Side-chain recognition of a heavy metal-associated domain by an antibody Fv

The target is a heavy metal-associated domain-containing protein from Comamonadaceae.

Target sequence, whose residues are cited without a prefix: MKSVILKVEGMSCNGCAERIRAGVVAQPGVQNANVSFDQGQARVLYDQQATDESRLVDAVEKLGFRVVSRTAL

Starting Fv, numbered sequentially along its heavy (H:) and light (L:) chains: VH: QVQLVQSGAEVKKPGSSVKVSCKASGGSFRNYIISWVRQAPGQGLEWMGGIFPGFGMANYAQKFQGRVTITADESTSTAYMELSSLRSEDTAVYYCARWVFTPTIRALLYWGRGTLVTVSS VL: DIQMTQSPSTLSASVGDRVTITCRASEGIKNYLAWYQQKPGKAPKLLIYKASNLQSGVPSRFSGSRSGTEFTLTISSLQPDDFATYYCQQSLYPPKTFGGGTKVEIK

The predicted pose of the binder on its target:
């Protein structure tokens, strides 16, 4: 079990944060996600045997947002 | 050995709330993933939600979103499940169980004995 | 949410019978499936994790297999201790949904 913080650009409202959270938790092996509109960040708890940081980044960017950095915890 | 000790049976009136506790022992609680599963009389198992205390955020099944709150207190190694706006269909045995996450195991391996919550007027 | 369609809901069997129980996932869940046994008044007990791995202390007459999105629990020779209700559970996507259960009854 790992967690990562993704810094996300392009969130224009609180509805964007919920879209990102919903898209991330729909990914295989994601246990939970917390998305902060105010901080422009998504914190993701995931099973590293089912997915990885690159796949999580791809899921966010597929929604039309840009991931500008990631920090493993 | 990991043990999960749940609070005792409760009888509640419709519209009230119940808070069931689940005290863990025998390991590092911060690294446990605690799930809550209920079972109405004669019915199957229903996953309600879970929490990873080190992450701090709970996750819920959509059916329970808005009525259930799952929390954890690391200082007492205790997880809690609170269900509000109780109805008669909430009558069930409520289990806490530890989701074991190792290189090999992905399952609810350790279970509490269950807490019967009866909702009646 | 992933739906787990478990069948049959009830089966009657005799000691010594070969018993098979199936779960079908509504979407691909890889091998992220567990099987549990539950007796009346008791908490469920883990039998099999990751579709086919036998949990420690579980008799070797229990086995699990996967074909695509269809998963099977097999009891090769049913024993008196095996009369119980069995549940599958997927864990690849939250919520970690259970199948509806299969009650194995004495014939």
């Amino acid at each position: 079990m790992k967690s990562v913080i993704l810094k996300v650009e392009g969130m224009s409202c609180n509805g964007c944060a919920e879209r990102i959270r919903a898209g991330v938790v729909a990914q295989p092996g994601v246990q939970n996600a917390n998305v902060s509109f105010d901080q422009g960040q998504a914190r993701v708890l995931y099973d590293q045997q089912a997915t990885d940081e690159s796949r999580l980044v791809d899921a966010v960017e597929k929604l039309g947002f840009r991931v500008v950095s990631r920090t493993a915890l | 050995q990991v043990q999960l000790v749940q609070s005792g049976a409760e009888v509640k009136k419709p519209g009230s709330s119940v808070k069931v506790s689940c005290k863990a022992s025998g390991g590092s609680f911060r690294n446990y993933i605690i799930s809550w599963v209920r079972q109405a009389p004669g019915q199957g198992l229903e996953w309600m939600g879970g929490i990873f205390p080190g992450f701090g955020m709970a996750n819920y099944a959509q059916k329970f979103q808005g009525r259930v709150t799952i929390t954890a207190d690391e200082s007492t190694s205790t997880a809690y499940m609170e269900l509000s706006s109780l109805r008669s269909e909430d009558t069930a045995v409520y289990y806490c169980a530890r989701w074991v996450f190792t290189p090999t195991i992905r399952a609810l391996l350790y279970w509490g004995r269950g807490t019967l919550v009866t909702v009646s007027s | 949410d992933i739906q787990m369609t478990q069948s049959p809901s009830t089966l009657s069997a005799s000691v010594g019978d070969r018993v098979t129980i199936t779960c079908r996932a509504s979407e691909g869940i890889k091998n992220y499936l567990a099987w549990y046994q539950q007796k009346p008044g008791k908490a469920p007990k883990l039998l099999i994790y990751k579709a086919s791995n036998l949990q420690s202390g579980v008799p070797s007459r229990f086995s699990g297999s996967r074909s695509g999105t269809e998963f099977t629990l097999t009891i090769s020779s049913l024993q008196p201790d095996d009369f119980a209700t069995y549940y599958c559970q997927q864990s690849l996507y939250p919520p970690k949904t259970f199948g509806g259960g299969t009650k194995v009854e004495i014939k």

All structures and binding effects described here are computed predictions rather than measurements.

Versus the starting design, which is the first baseline, the L:K30F variant is probably an equally good binder. In CDR-L1, the lysine only grazes target A50, and phenylalanine only grazes P28. Neither engages much surface, which may explain why exchanging a charge for a ring matters so little.

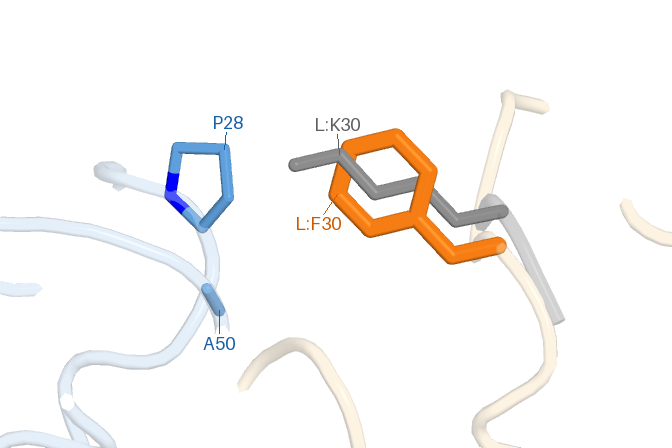
L:K30F near P28 and A50, with the old side chain gray, the new one orange and target residues blue. Dashes in these pictures mark polar contacts in a single prediction; the text follows the consensus of the predictions, so the two can differ.

For H:F55R with L:L92K, the predicted call is far worse. In the baseline, H:F55 of CDR-H2 lies against N32, R43, V44 and L45, while L:L92 of CDR-L3 rests on P28 and shares a backbone hydrogen bond with G29. The variant cannot be placed reliably on the target. Both replacements put positive charge where nonpolar groups pack, one beside R43, so either could be responsible.

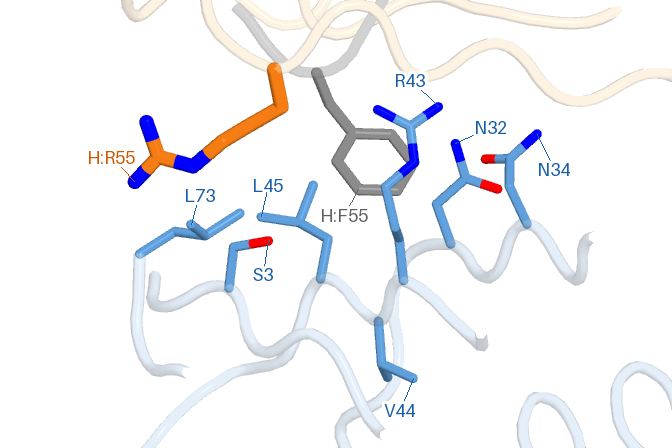
H:F55R with target N32, R43, V44 and L45.

The H:F101V and L:P94T variant, set against the baseline, is predicted to be a much stronger binder. In CDR-H3, valine keeps the phenylalanine's contact with M1 but withdraws from D47. In CDR-L3, proline only brushes V25, V30 and Q31, whereas threonine hydrogen-bonds to the V30 backbone. Elsewhere, H:F55 gains A33 and L:Y32 loses its hydrogen bond to D47. Threonine's ability to donate a hydrogen bond may help, but neither replacement is tested alone. Both enter the baseline.

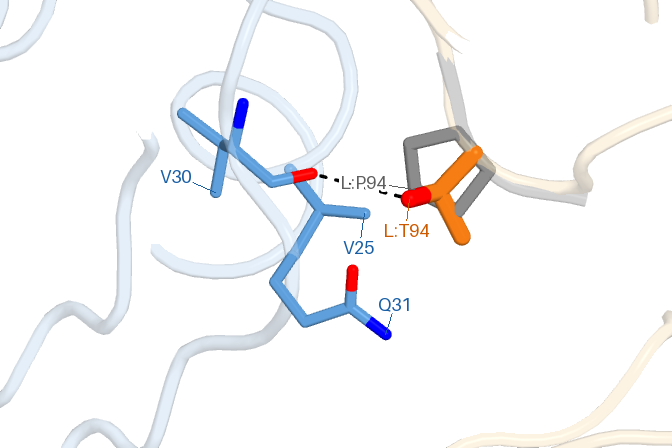
L:P94T with target V25, V30 and Q31.

Versus this baseline, the L:K30R variant is probably the stronger binder. Where lysine hardly meets A50, arginine hydrogen-bonds to its backbone. The guanidinium group's reach and multiple donors plausibly allow a bond that neither lysine nor phenylalanine makes, outweighing the like charge of nearby target R55. The replacement is carried forward.

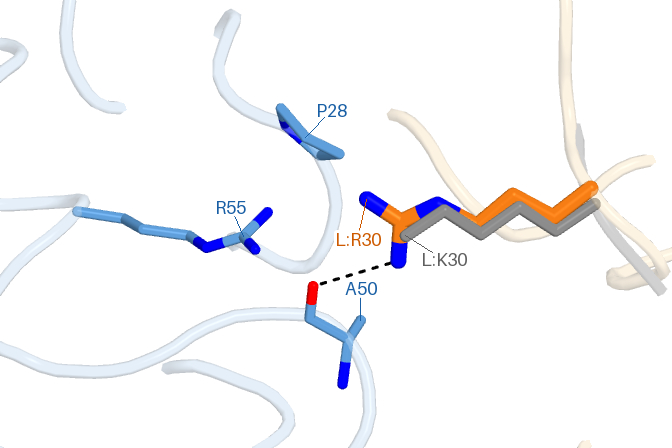
L:K30R with target P28, A50 and R55.

For H:F55L with L:K96Y, the computed call is far worse. H:F55 covers N32, A33 and R43 through L45, with a backbone hydrogen bond to R43; leucine merely skims S3, R43 and L45. In CDR-L3, tyrosine preserves the lysine's hydrogen bond to Q31. Bonds from H:M57 to N32, and from H:P103 and H:R106 to Q49, disappear. The contacts suggest that these strands need a broad, flat ring, although the two replacements are not separated.

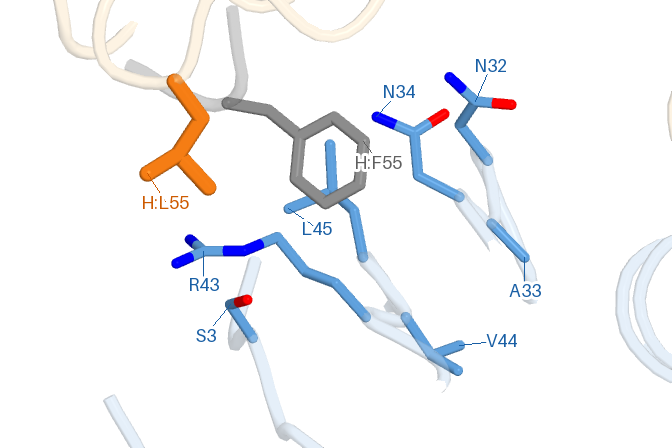
H:F55L with target S3, N32, A33 and R43 through L45.

The H:W99L and H:R106K variant, set against the baseline, is modelled as a roughly equivalent binder. Both sites lie in CDR-H3. Tryptophan has no stable contact, and leucine just reaches Q31. Lysine retains the arginine's salt bridge to D47 and hydrogen bond to Q49, so either cation seems able to serve. H:P103 and L:K50 lose their bonds to Q49, while packing increases on Q49 and D47.

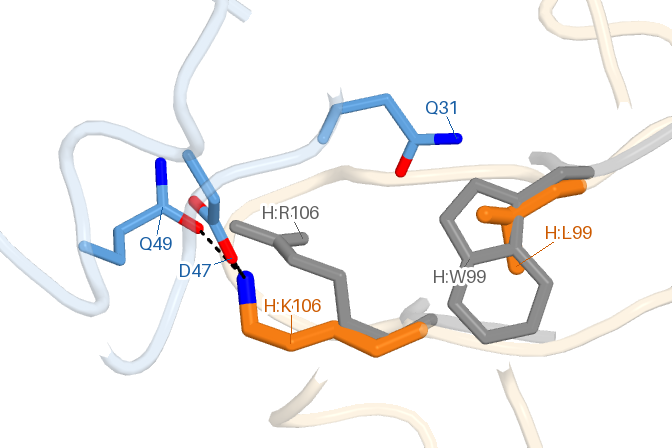
H:W99L and H:R106K with target Q31, D47 and Q49.

Versus the baseline, the H:Y32S variant probably binds about equally well. Neither side chain at this CDR-H1 position makes lasting contact with the target, which likely makes the ring dispensable. Added packing elsewhere, on M1, Q31 and D47, brings no evident benefit.

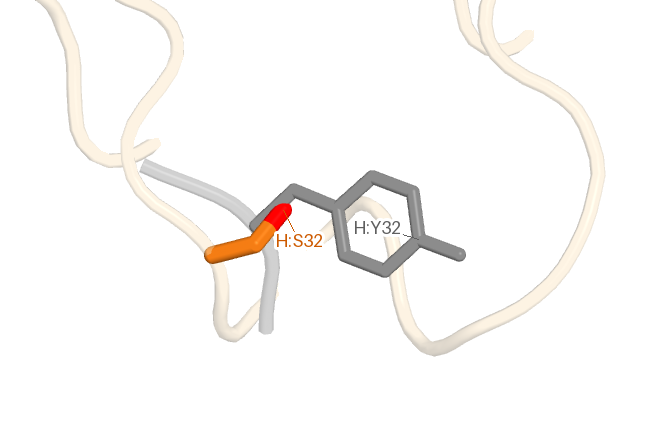
H:Y32S, with no target residue close enough to draw.

For H:G56D with H:R106K, the predicted call is worse. Lysine again holds D47 and Q49, and L:K50 again loses Q49. Neither glycine nor aspartate at H:56 steadily touches the target, so direct contacts explain little. Glycine may permit a CDR-H2 turn that aspartate strains, but this remains conjecture.

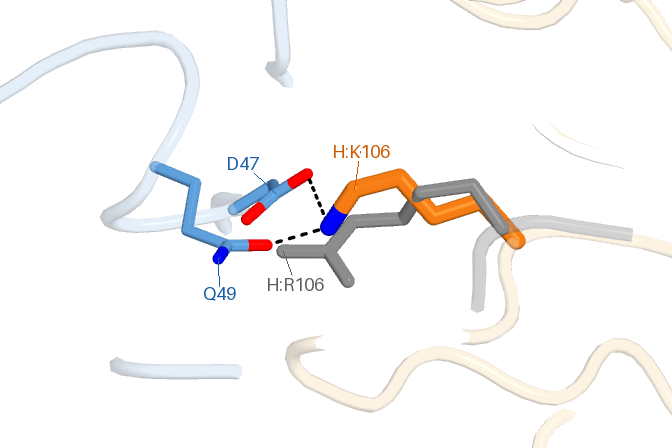
H:R106K with target D47 and Q49.

The H:W99L variant, set against the baseline, is expected to be about as good a binder. Leucine adds only a glancing contact with Q31 where tryptophan has none of consequence. H:R106 packs against D47, while H:P103, H:R106 and L:K50 all lose hydrogen bonds to Q49. Those bonds seem to contribute little, perhaps because water readily replaces them.

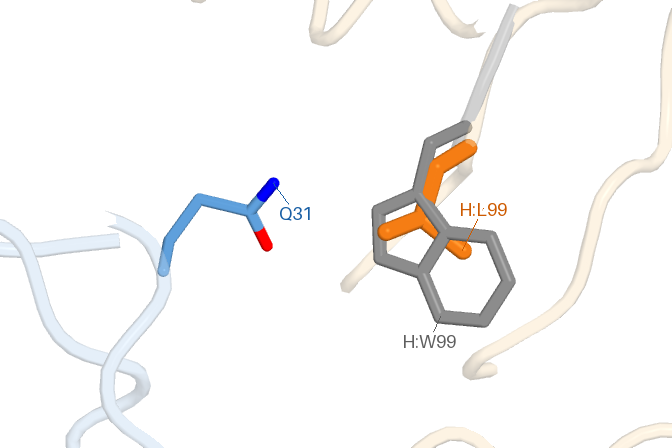
H:W99L beside target Q31.

Versus the baseline, the H:I33Y, H:F52E and H:G54R variant is probably the weaker binder. In CDR-H1, isoleucine's contact with M1 gives way to tyrosine's with Q31 and L45. In CDR-H2, glutamate replaces a ring against L45, an unpromising neighbor for a carboxylate, and H:54 stays clear of the target. H:F55 loses N32, A33 and its backbone bond to R43. That disturbance may account for the decline, with no single replacement shown to cause it.

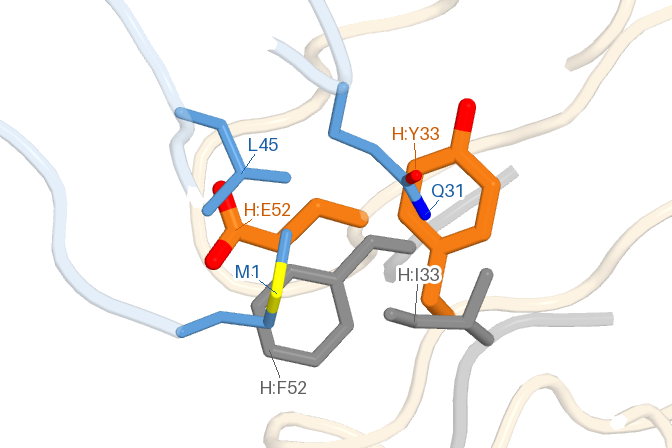
H:I33Y and H:F52E with target M1, Q31 and L45.

For H:R106K with L:K96Y, the modelled call is worse. The new lysine keeps both links to D47 and Q49, and tyrosine keeps the hydrogen bond to Q31 while also packing against it. L:T94 loses its bond to V30 and L:K50 its bond to Q49, but these shifts offer no firm explanation.

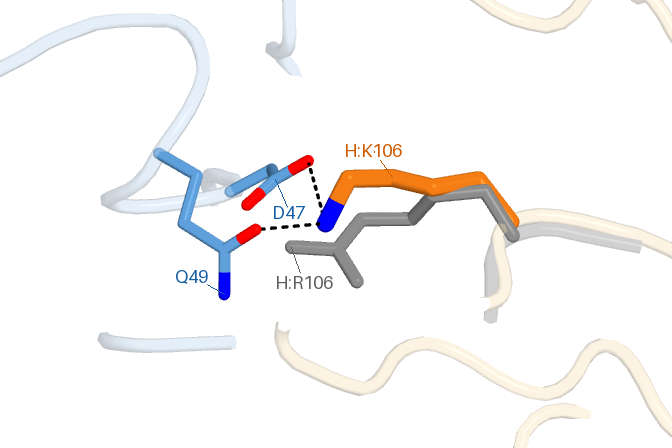
H:R106K with target D47 and Q49.

The H:M57S, L:Y32R and L:T94E variant, set against the baseline, is predicted to bind much more weakly. In the baseline, H:M57 lies on N34 and bonds through its backbone to N32, L:Y32 covers A50, and L:T94 contacts V25 and bonds to V30. No dependable complex emerges for the variant. Shortening the methionine and placing charges beside small nonpolar residues could each be costly.

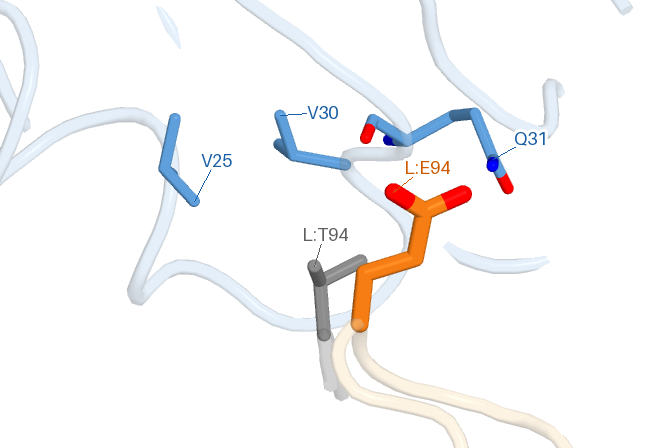
L:T94E laid onto the baseline's pose, with target V25, V30 and Q31.

Versus the baseline, the H:T104R variant is probably a comparable binder. Neither threonine nor arginine at this CDR-H3 position holds on to the target, so the added charge presumably finds no partner.

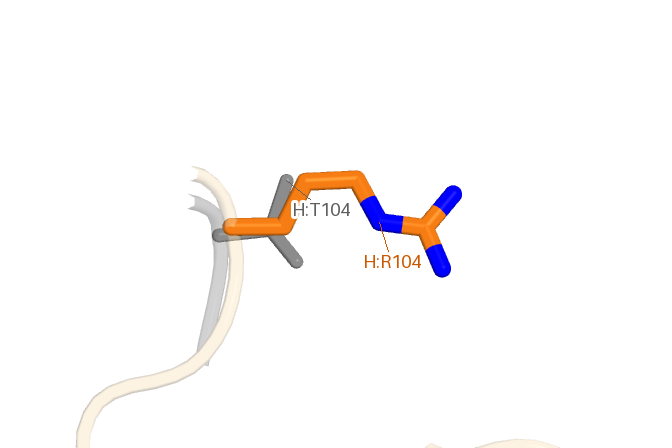
H:T104R, with no target residue close enough to draw.

For H:W99L, H:R106K and L:K96Y together, the predicted call is better. Leucine grazes Q31, tyrosine adds packing to the existing Q31 hydrogen bond, and lysine packs on D47 and keeps the salt bridge. The hydrogen bonds to Q49 and V30 are lost. H:W99L makes little difference alone or with H:R106K, and the other two fare worse without it, so the benefit depends on the combination. Removing the bulky tryptophan may make room for tyrosine near Q31. All three join the baseline.

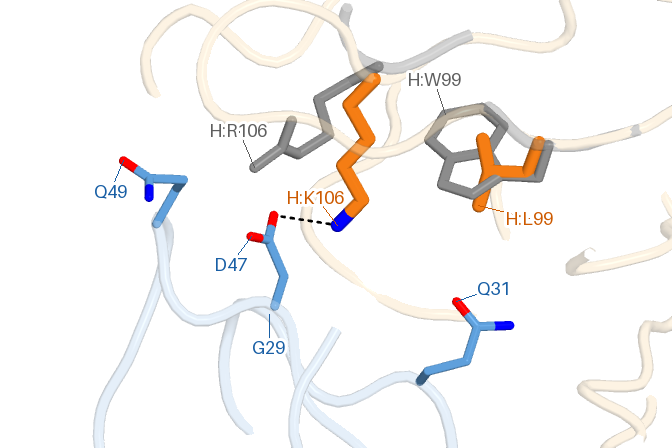
H:W99L and H:R106K with target G29, Q31, D47 and Q49.

The L:R30G, L:L92I and L:Y93L variant, set against this baseline, is computed to be a far weaker binder. In the baseline, L:R30 bonds to A50, L:L92 holds P28 and G29, and L:Y93 lies on Q27 and P28. The variant's binding mode is unresolved. Removing the arginine, branching the side chain near the backbone at L:92 and losing the ring could each loosen the light chain's hold.

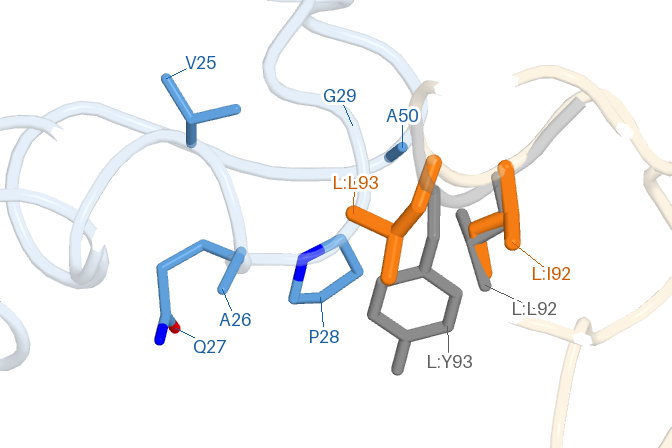
L:L92I and L:Y93L laid onto the baseline's pose, with target V25 through G29 and A50.

Versus the baseline, the H:A58T variant is probably a much weaker binder. The alanine, in CDR-H2, hydrogen-bonds through its backbone to N32, whereas threonine only brushes N32 and N34. H:F55 also loses N32, A33 and N34, and extra packing by H:M57 does not compensate. The branched side chain apparently disturbs the loop's fit along the target strand.

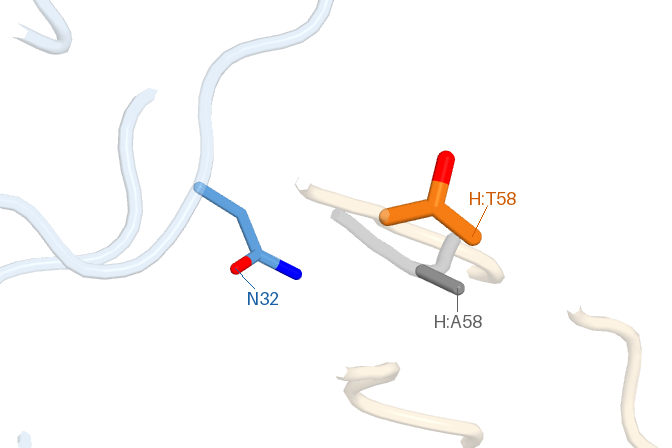
H:A58T beside target N32.

The best design overall carries H:W99L, H:F101V, H:R106K, L:K30R, L:P94T and L:K96Y. It has a confidently modelled interface and is predicted to bind far more strongly than the starting Fv.

Final sequence: VH: QVQLVQSGAEVKKPGSSVKVSCKASGGSFRNYIISWVRQAPGQGLEWMGGIFPGFGMANYAQKFQGRVTITADESTSTAYMELSSLRSEDTAVYYCARLVVTPTIKALLYWGRGTLVTVSS VL: DIQMTQSPSTLSASVGDRVTITCRASEGIRNYLAWYQQKPGKAPKLLIYKASNLQSGVPSRFSGSRSGTEFTLTISSLQPDDFATYYCQQSLYTPYTFGGGTKVEIK

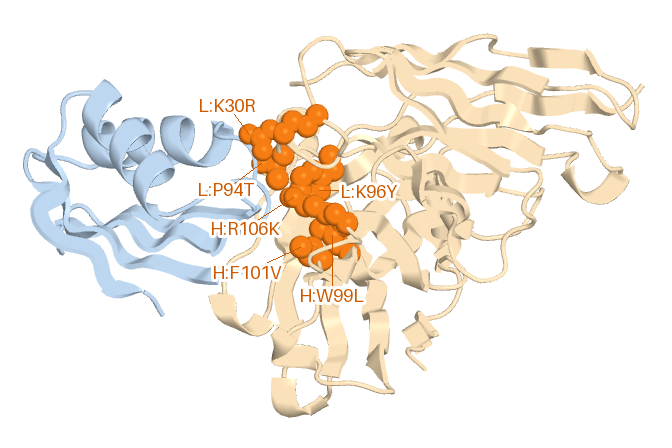
The final complex, with the target pale blue, the binder pale orange and the replaced side chains as orange spheres.

The predictions favor a binder that fits CDR-H2 closely to the target's strands. This means aromatic rings at H:52 and H:55 over L45 and its neighbors, backbone bonds from H:M57 and H:A58 to N32, and a bond from H:N59 to the Q31 backbone. In CDR-H3, they favor valine at H:101 against M1, introduced together with L:T94, and a cation at H:106 for D47. Hydrogen bonds to Q49 appear expendable.

On the light chain, the favored residues are L:L92 and L:Y93 over the Q27–G29 loop, with L:R30 and L:Y32 at A50. Tyrosine at L:96 suits Q31 when accompanied by H:L99 and H:K106. H:32 and H:104 tolerate the replacements tried. The predictions argue against threonine at H:58 and, less directly because the replacements come in groups, against losing the H:55 ring or H:G56, or placing charges on the nonpolar contacts at H:52, H:55, L:32, L:92 and L:94.